# Mutating a minibinder against an AbiTii domain-containing protein

The binder covers a patch of strand, loop and helix where hydrophobic side chains lie beside polar ones. The target is an AbiTii domain-containing protein from a Candidatus Melainabacteria bacterium, possibly a single domain of it.

Target sequence: MEQNPLQDLKRQITNKEITLPDALARALPLLRGKVTDEKLMWLASELQGFQNGLEFFQKHANDTALAEFPAYRIVTGKIWLLTPQGTLAELNNPMTQRERVFLSAPVSWLEEALNDPNDTCLVDMTELTNLFAKGVGNVVCECPKEHLRGILSIFRQRFIQVLDEASQVN

Starting binder, 72 residues in three helices: SQMSYYELIVTYNEGSLELAKHQIKLAKEEGDKKELKIWEDFAKKLKSNLKKIYKMNPEDVTEEDYEEFMFK

Structure prediction before any mutation:
Amino acid sequence: MEQNPLQDLKRQITNKEITLPDALARALPLLRGKVTDEKLMWLASELQGFQNGLEFFQKHANDTALAEFPAYRIVTGKIWLLTPQGTLAELNNPMTQRERVFLSAPVSWLEEALNDPNDTCLVDMTELTNLFAKGVGNVVCECPKEHLRGILSIFRQRFIQVLDEASQVN
Amino acid sequence: SQMSYYELIVTYNEGSLELAKHQIKLAKEEGDKKELKIWEDFAKKLKSNLKKIYKMNPEDVTEEDYEEFMFK
Repeated sequence: MEQNPLQDLKRQITNKEITLPDALARALPLLRGKVTDEKLMWLASELQGFQNGLEFFQKHANDTALAEFPAYRIVTGKIWLLTPQGTLAELNNPMTQRERVFLSAPVSWLEEALNDPNDTCLVDMTELTNLFAKGVGNVVCECPKEHLRGILSIFRQRFIQVLDEASQVN
Repeated sequence: SQMSYYELIVTYNEGSLELAKHQIKLAKEEGDKKELKIWEDFAKKLKSNLKKIYKMNPEDVTEEDYEEFMFK
């Protein structure tokens, strides 16, 4: 059997024999030098979270034709303050009135949110918490589980495409 | 440790003002007049809130004050 670690990884992802976070961690060292820096940054962000999600969304909203832009992370959702007491409160902040939200959380957090038995999920918006709610509570996005499944499905498909393309590079 | 009502409203309004300033900068760079107006109006409200908050005696801040400066 020929050893082609990128093709092996592609097969494992396709057959769901490996989790997406584990696959990302294995792929990044193998992809170095075989794909553009933009693709590496995208994949690293999927693994670790998007550090400047607000700015990232605004910048790429004007250039939706970029293949590496993760438009699939834009969902319809409601932004809340999750208080330490566990209640959801609506803040007097224009950010809470946005209909479309870029979910900057890492893939692992999206997968963990799907384990919640409710039909909707709360996804941490760490960037917003750090900007205006640190110590006050956690800023979260409430959205249907179906949206998270959609994000993960599209990401899986694009990740497989990158692995396939990279495996053909000498 | 628990934050007092005063600490909560200061933290939220100061942090939100920093967010608003960042969003104003982005809106100016993008030439987005609608977004700029939204965030400039919010920044003015936050500055007005902070002027009132800084004049308050921290020990006298009530739940009603908390509601006003966090949610209204």

The patch centres on the target's Leu91 to Met95, with Arg98, Leu131, Phe132 and Val136 nearby. All structures and effects on binding are computed, not measured. Mutations always refer to the binder, and each candidate is built from and compared with the current lead, the best design so far.

## Leu8Tyr, His22Lys, Lys45Met

Leu8 rests on the target's Val136, while His22 and Lys45 graze its Glu55 and Asn92. What happens when all three change?

Prediction: The candidate is expected to bind more tightly and becomes the current lead. Tyr8 keeps Val136, Met45 still grazes Asn92, and Lys22 has no lasting contact. These contacts do not explain the gain.

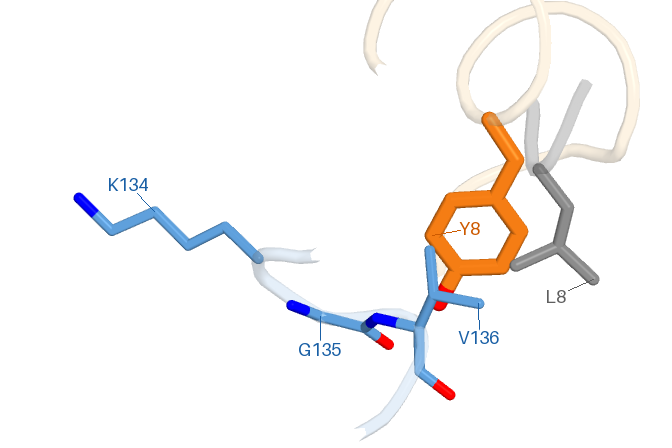
Leu8Tyr near Lys134, Gly135 and Val136, with the old side chain gray, the new one orange and the target blue. Dashes in these pictures mark polar contacts in a single prediction; the text counts only contacts that most of the models share.

## Tyr8Phe, Gln23Asn, Glu35Tyr

Tyr8 covers the target's Val136, Gln23 hydrogen-bonds to its Gln58, and Glu35 forms a salt bridge with its Arg98. How do these replacements fare?

Prediction: They rank far lower. Phe8 retains Val136, but the shorter Asn23 loses its partner and Tyr35 offers Arg98 only a hydrogen bond. Weaker polar pairing may be responsible.

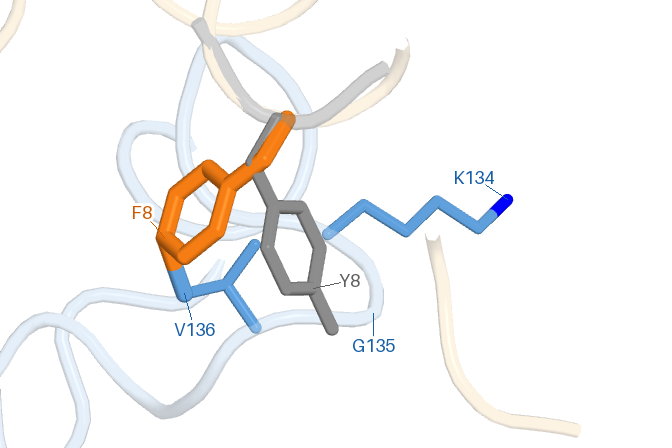
Tyr8Phe near the target's Lys134, Gly135 and Val136.

## Gly15Tyr, Phe42Arg, Tyr66Trp

Gly15 skims the target's Leu131 and Phe132, Phe42 lies across its Asn92, Asn93 and Pro94, and Tyr66 has no regular partner. Do larger residues suit?

Prediction: The predicted effect is strongly negative, with no reliable placement of the binder. Crowding at 15 or a charge replacing the ring at 42 could be the cause.

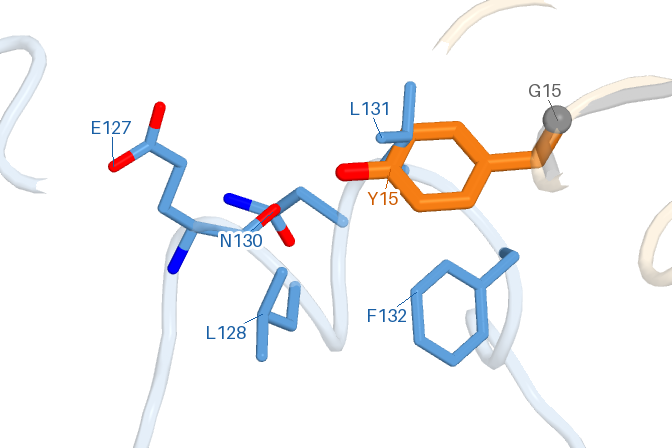
Gly15Tyr, overlaid on the lead's pose, near the target's Leu131 and Phe132.

## Tyr8Ala, Trp39Phe, Lys72Gly

Tyr8 contacts the target's Val136, Trp39 its Pro94 and Met95, and Lys72 just reaches its Asn92. What does trimming them do?

Prediction: It is expected to hurt. Phe39 keeps both partners and adds Arg98, but Ala8 hardly reaches Val136. The binder's Tyr12, Phe42 and Met70 lose contacts with Asn92, suggesting a looser fit.

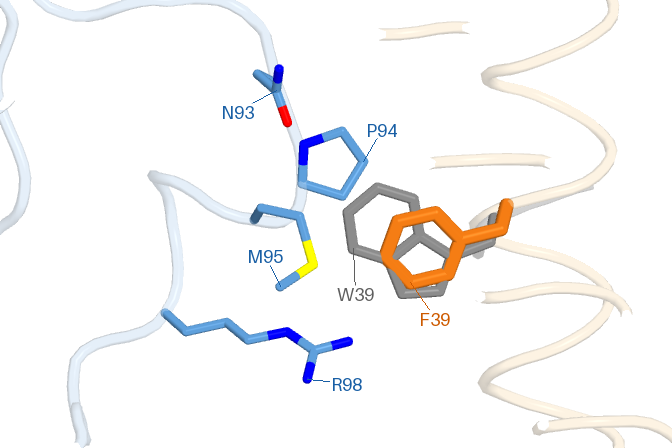
Trp39Phe near the target's Pro94, Met95 and Arg98.

## Glu35Ala, Glu68Asp, Lys72Arg

Glu35 pairs with the target's Arg98, while Glu68 and Lys72 brush its Asn92. How does this combination rank?

Prediction: It ranks lower. The salt bridge disappears, as do hydrogen bonds to Asn92. New contacts from the binder's Tyr12 to Asn93 and Met70 to Val136 apparently do not compensate.

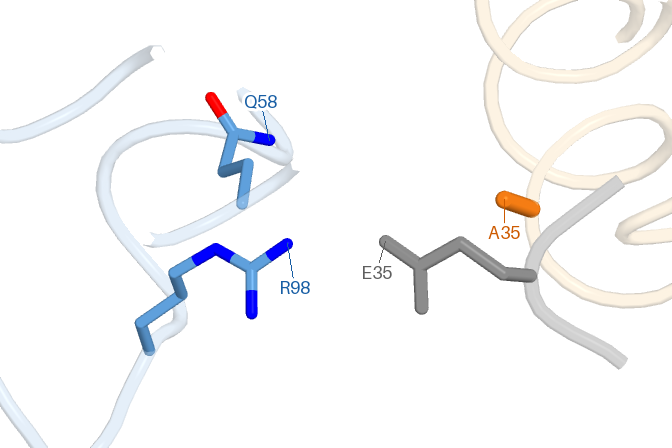
Glu35Ala near the target's Gln58 and Arg98.

## Leu26Tyr, Phe42Tyr, Phe71His

Leu26 meets the target's Glu55 and Gln58, Phe42 its Asn92 to Pro94, and Phe71 its Leu81, Ala89, Glu90 and Leu91. Do more polar rings fit?

Prediction: They are predicted to be very damaging, leaving the binding geometry uncertain. Burying polar groups where the phenylalanines sit may be costly, though no mutation is isolated.

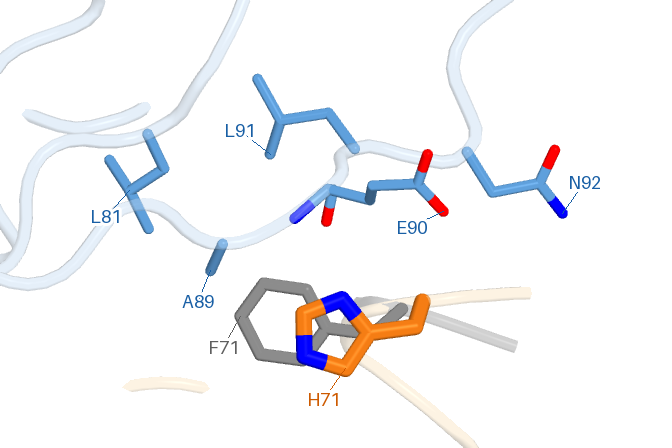
Phe71His near the target's Leu81, Ala89 and Leu91.

## Glu35Arg

Glu35 faces the target's Arg98. What does reversing its charge do?

Prediction: Much weaker binding is predicted, and no dependable complex emerges. Attraction probably turns to repulsion, consistent with the setbacks in both earlier candidates that remove this acid.

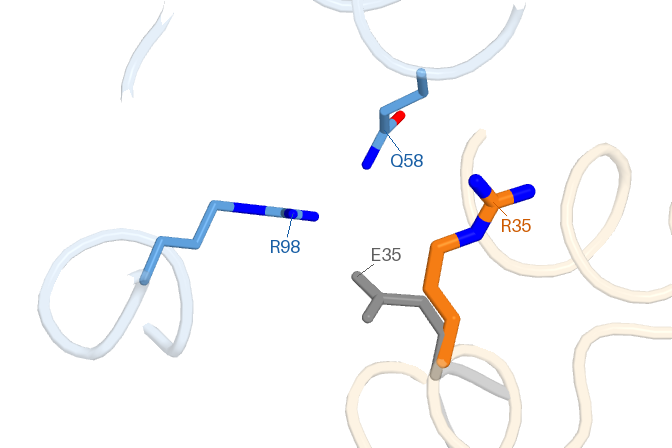
Glu35Arg, overlaid on the lead's pose, near the target's Gln58 and Arg98.

## Tyr12Gln, Leu26Glu, Phe71Ala

Tyr12 lies against the target's Leu91 and Phe132 and hydrogen-bonds to its Asn92. Leu26 touches its Glu55 and Gln58, and Phe71 covers its Leu81 and Ala89 to Leu91. What follows from replacing them?

Prediction: The candidate ranks far lower, without a settled position. Removing both rings probably uncovers Leu91, and Glu26 may repel Glu55.

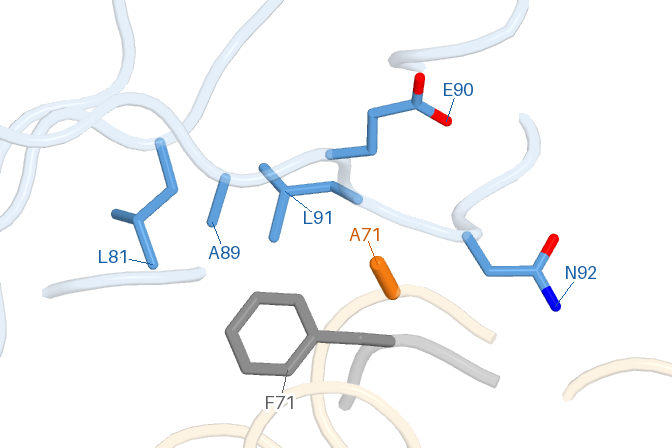
Phe71Ala near the target's Leu81, Ala89 and Leu91.

## Leu19Tyr

Leu19 nestles among the target's Met95, Leu131 and Phe132. How does tyrosine compare?

Prediction: It is predicted to bind more weakly. Tyr19 keeps Met95 and Leu131 but trades Phe132 for Leu54, suggesting that the longer side chain fits this hydrophobic spot less well.

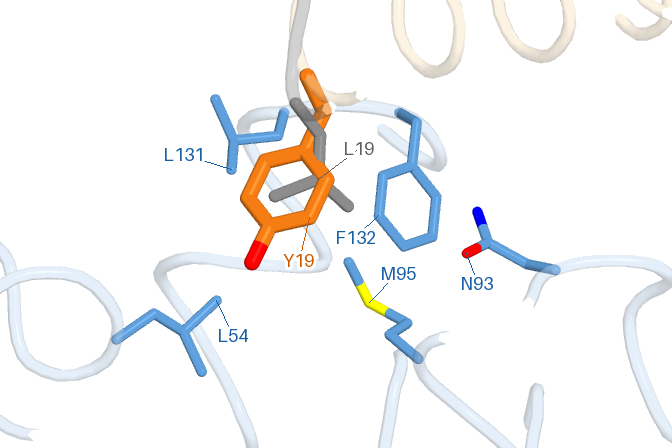
Leu19Tyr near the target's Leu54, Met95, Leu131 and Phe132.

## Glu18Asp, Glu35Leu, Phe71Asn

Glu18 has no stable contact, Glu35 pairs with the target's Arg98, and Phe71 sits by its Leu81 and Leu91. What is the combined effect?

Prediction: The mutations are expected to hurt greatly, and the docking is unreliable. Leucine cannot form the salt bridge, and asparagine probably covers the target's leucines poorly.

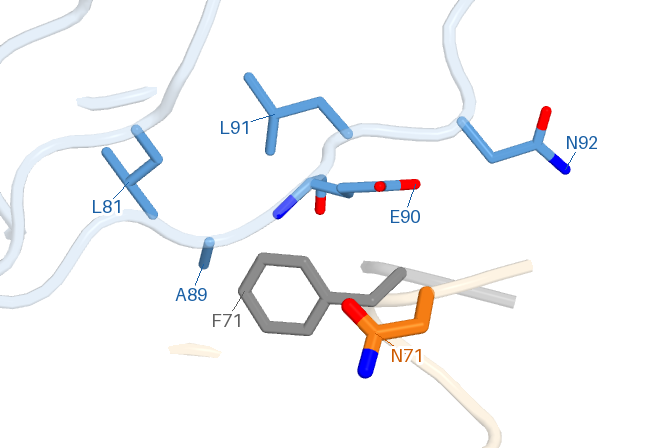
Phe71Asn near the target's Leu81, Ala89 and Leu91.

## Tyr8Trp, Gly15Tyr, Phe71Trp

Tyr8 touches the target's Val136, Gly15 skims its Leu131 and Phe132, and Phe71 adjoins its Leu91. What does more aromatic surface bring?

Prediction: The predicted effect is sharply negative, with no trustworthy arrangement. Overcrowding is plausible, but could arise at any of these positions.

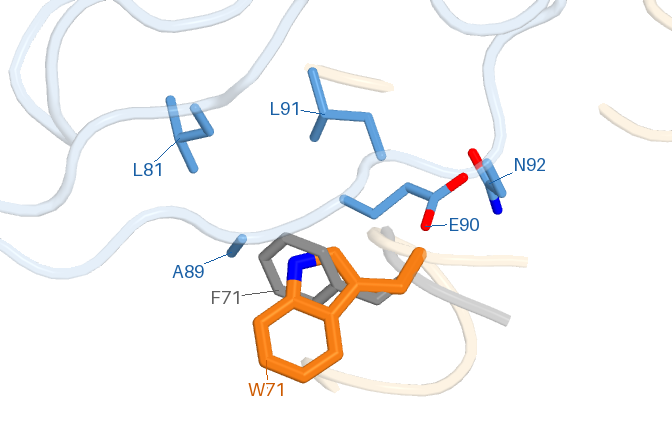
Phe71Trp, overlaid on the lead's pose, near the target's Leu81, Ala89 and Leu91.

## Ser16Arg, Glu68Pro, Phe71Tyr

Ser16 hydrogen-bonds to the target's Asn93, Glu68 grazes its Asn92, and Phe71 contacts its Leu81 and Ala89 to Leu91. Where does this candidate rank?

Prediction: It ranks much lower, and its placement is unresolved. Arg16 may crowd the target, Pro68 may distort the third helix, or Tyr71 may bury a hydroxyl.

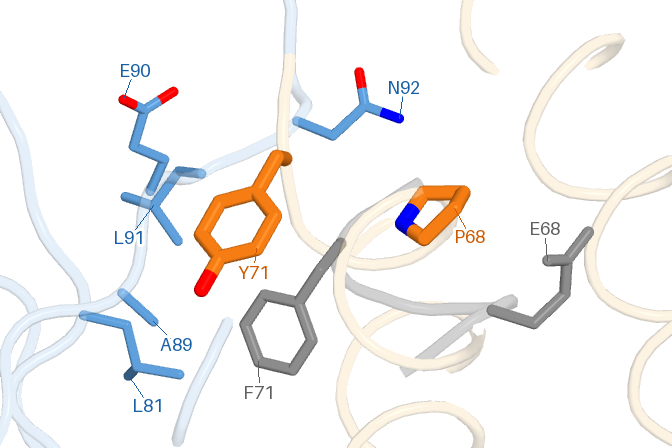
Phe71Tyr and Glu68Pro near the target's Leu81, Leu91 and Asn92.

## Phe69Trp

Phe69 makes only glancing contact with the target's Asn92. What does a larger ring do?

Prediction: It is predicted to be highly damaging. Trp69 has no persistent target contact, and the binder's Tyr12, Ser16 and Met70 lose hydrogen bonds to Asn92 or Asn93. The bulk may shift the binder's helices.

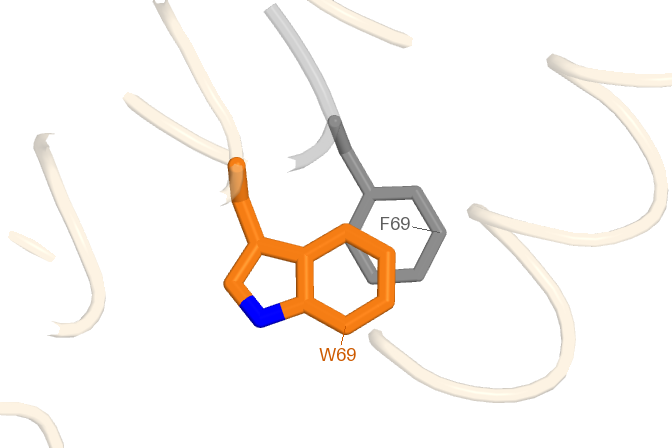
Phe69Trp, with no target residue close enough to draw.

## Tyr12Arg, Leu26Lys, Phe71Ala

Tyr12 contacts the target's Leu91, Asn92 and Phe132, Leu26 its Glu55 and Gln58, and Phe71 its Leu81 and Ala89 to Leu91. How do two positive charges and an alanine fare?

Prediction: Binding is expected to be far weaker, with no convincing complex. Either charge at 26 now accompanies a large drop, so the shared loss of the rings is the likelier cause.

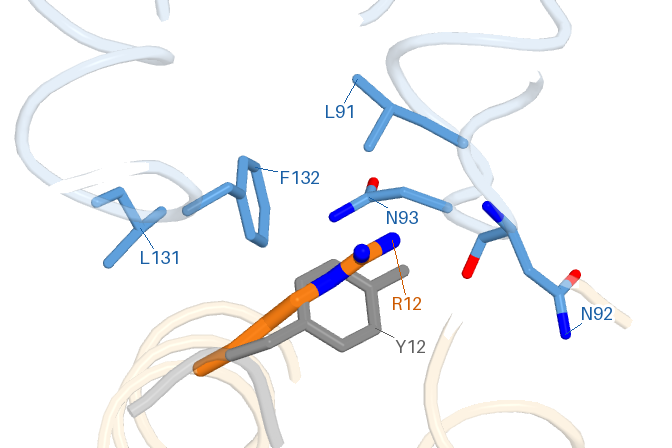
Tyr12Arg near the target's Leu91, Asn92 and Phe132.

## Phe42Thr

Phe42 spans the target's Asn92, Asn93 and Pro94. How does a small polar residue compare?

Prediction: It ranks far lower. Thr42 reaches only Pro94, and the binder's Phe71 loses Glu90. Together with the arginine and tyrosine candidates, this suggests a preference for a broad, nonpolar ring.

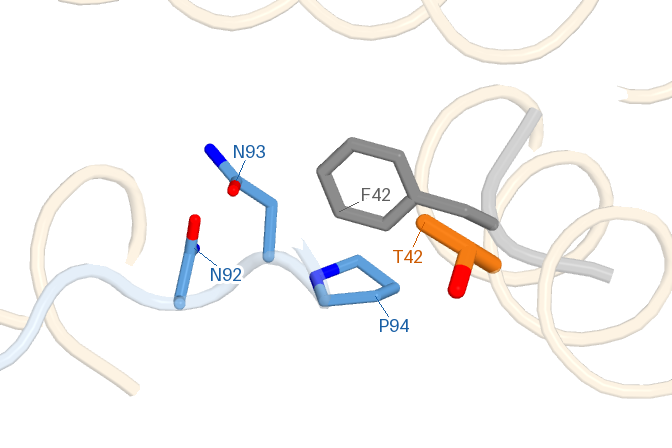
Phe42Thr near the target's Asn92, Asn93 and Pro94.

## Gly15Pro

Gly15, in the first helix, lightly contacts the target's Leu131 and Phe132. What does proline do here?

Prediction: It is predicted to be advantageous, and this candidate becomes the current lead. Pro15 settles against Phe132. The binder's Met45 gains packing with Asn92, and Met70 adds Leu91 and a backbone hydrogen bond to Asn92, although Ser16 loses Asn93 and Leu26 loses Gln58. Proline can strain helices, but its compact ring may fill a gap too small for tyrosine.

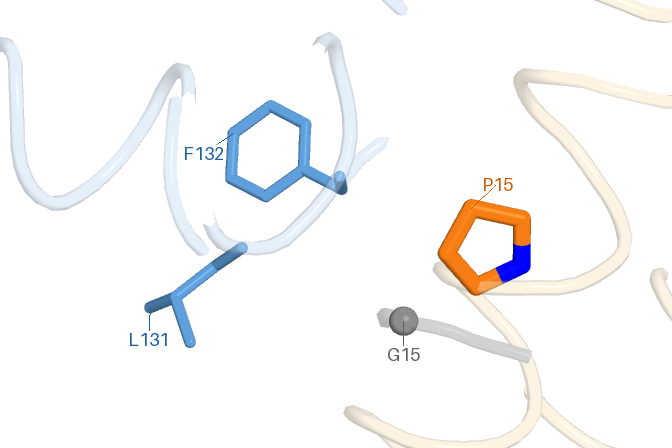
Gly15Pro near the target's Leu131 and Phe132.

## What this target wants from a binder

The best design carries Leu8Tyr, Gly15Pro, His22Lys and Lys45Met. It ranks far above the start, with a confidently predicted interface.

Final sequence: SQMSYYEYIVTYNEPSLELAKKQIKLAKEEGDKKELKIWEDFAKMLKSNLKKIYKMNPEDVTEEDYEEFMFK

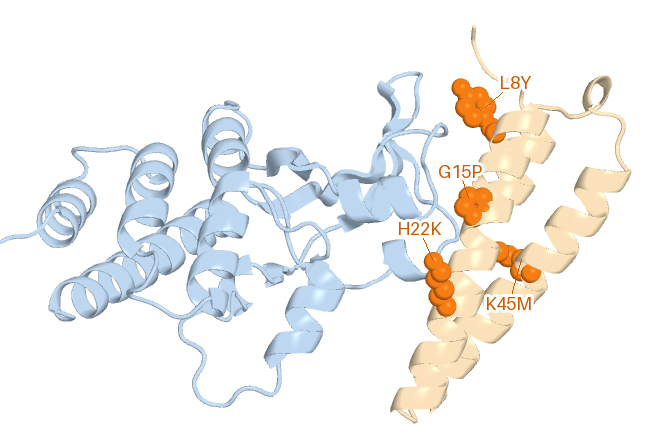
The final complex, with the target pale blue, the binder pale orange and the mutated side chains as orange spheres.

The predictions favor an acid at binder position 35 facing the target's Arg98, and phenylalanine at 42 across its Asn92 to Pro94. Beside the target's Phe132, they favor compact hydrophobic residues, Pro15 and Leu19.

Evidence from combined mutations also supports the binder's Tyr8 against Val136, Tyr12 against Leu91 and Phe132, and Phe71 against Leu81 and Leu91. Its Ile38 and Trp39 cover Pro94, while Tyr12 and the Met70 backbone hydrogen-bond to Asn92.

The predictions disfavor a positive charge at 35, a small polar residue at 42, and larger side chains at 19 or 69. Candidates that replace Phe71 or lose the hydrogen bonds to Asn92 consistently rank lower, so both are worth preserving.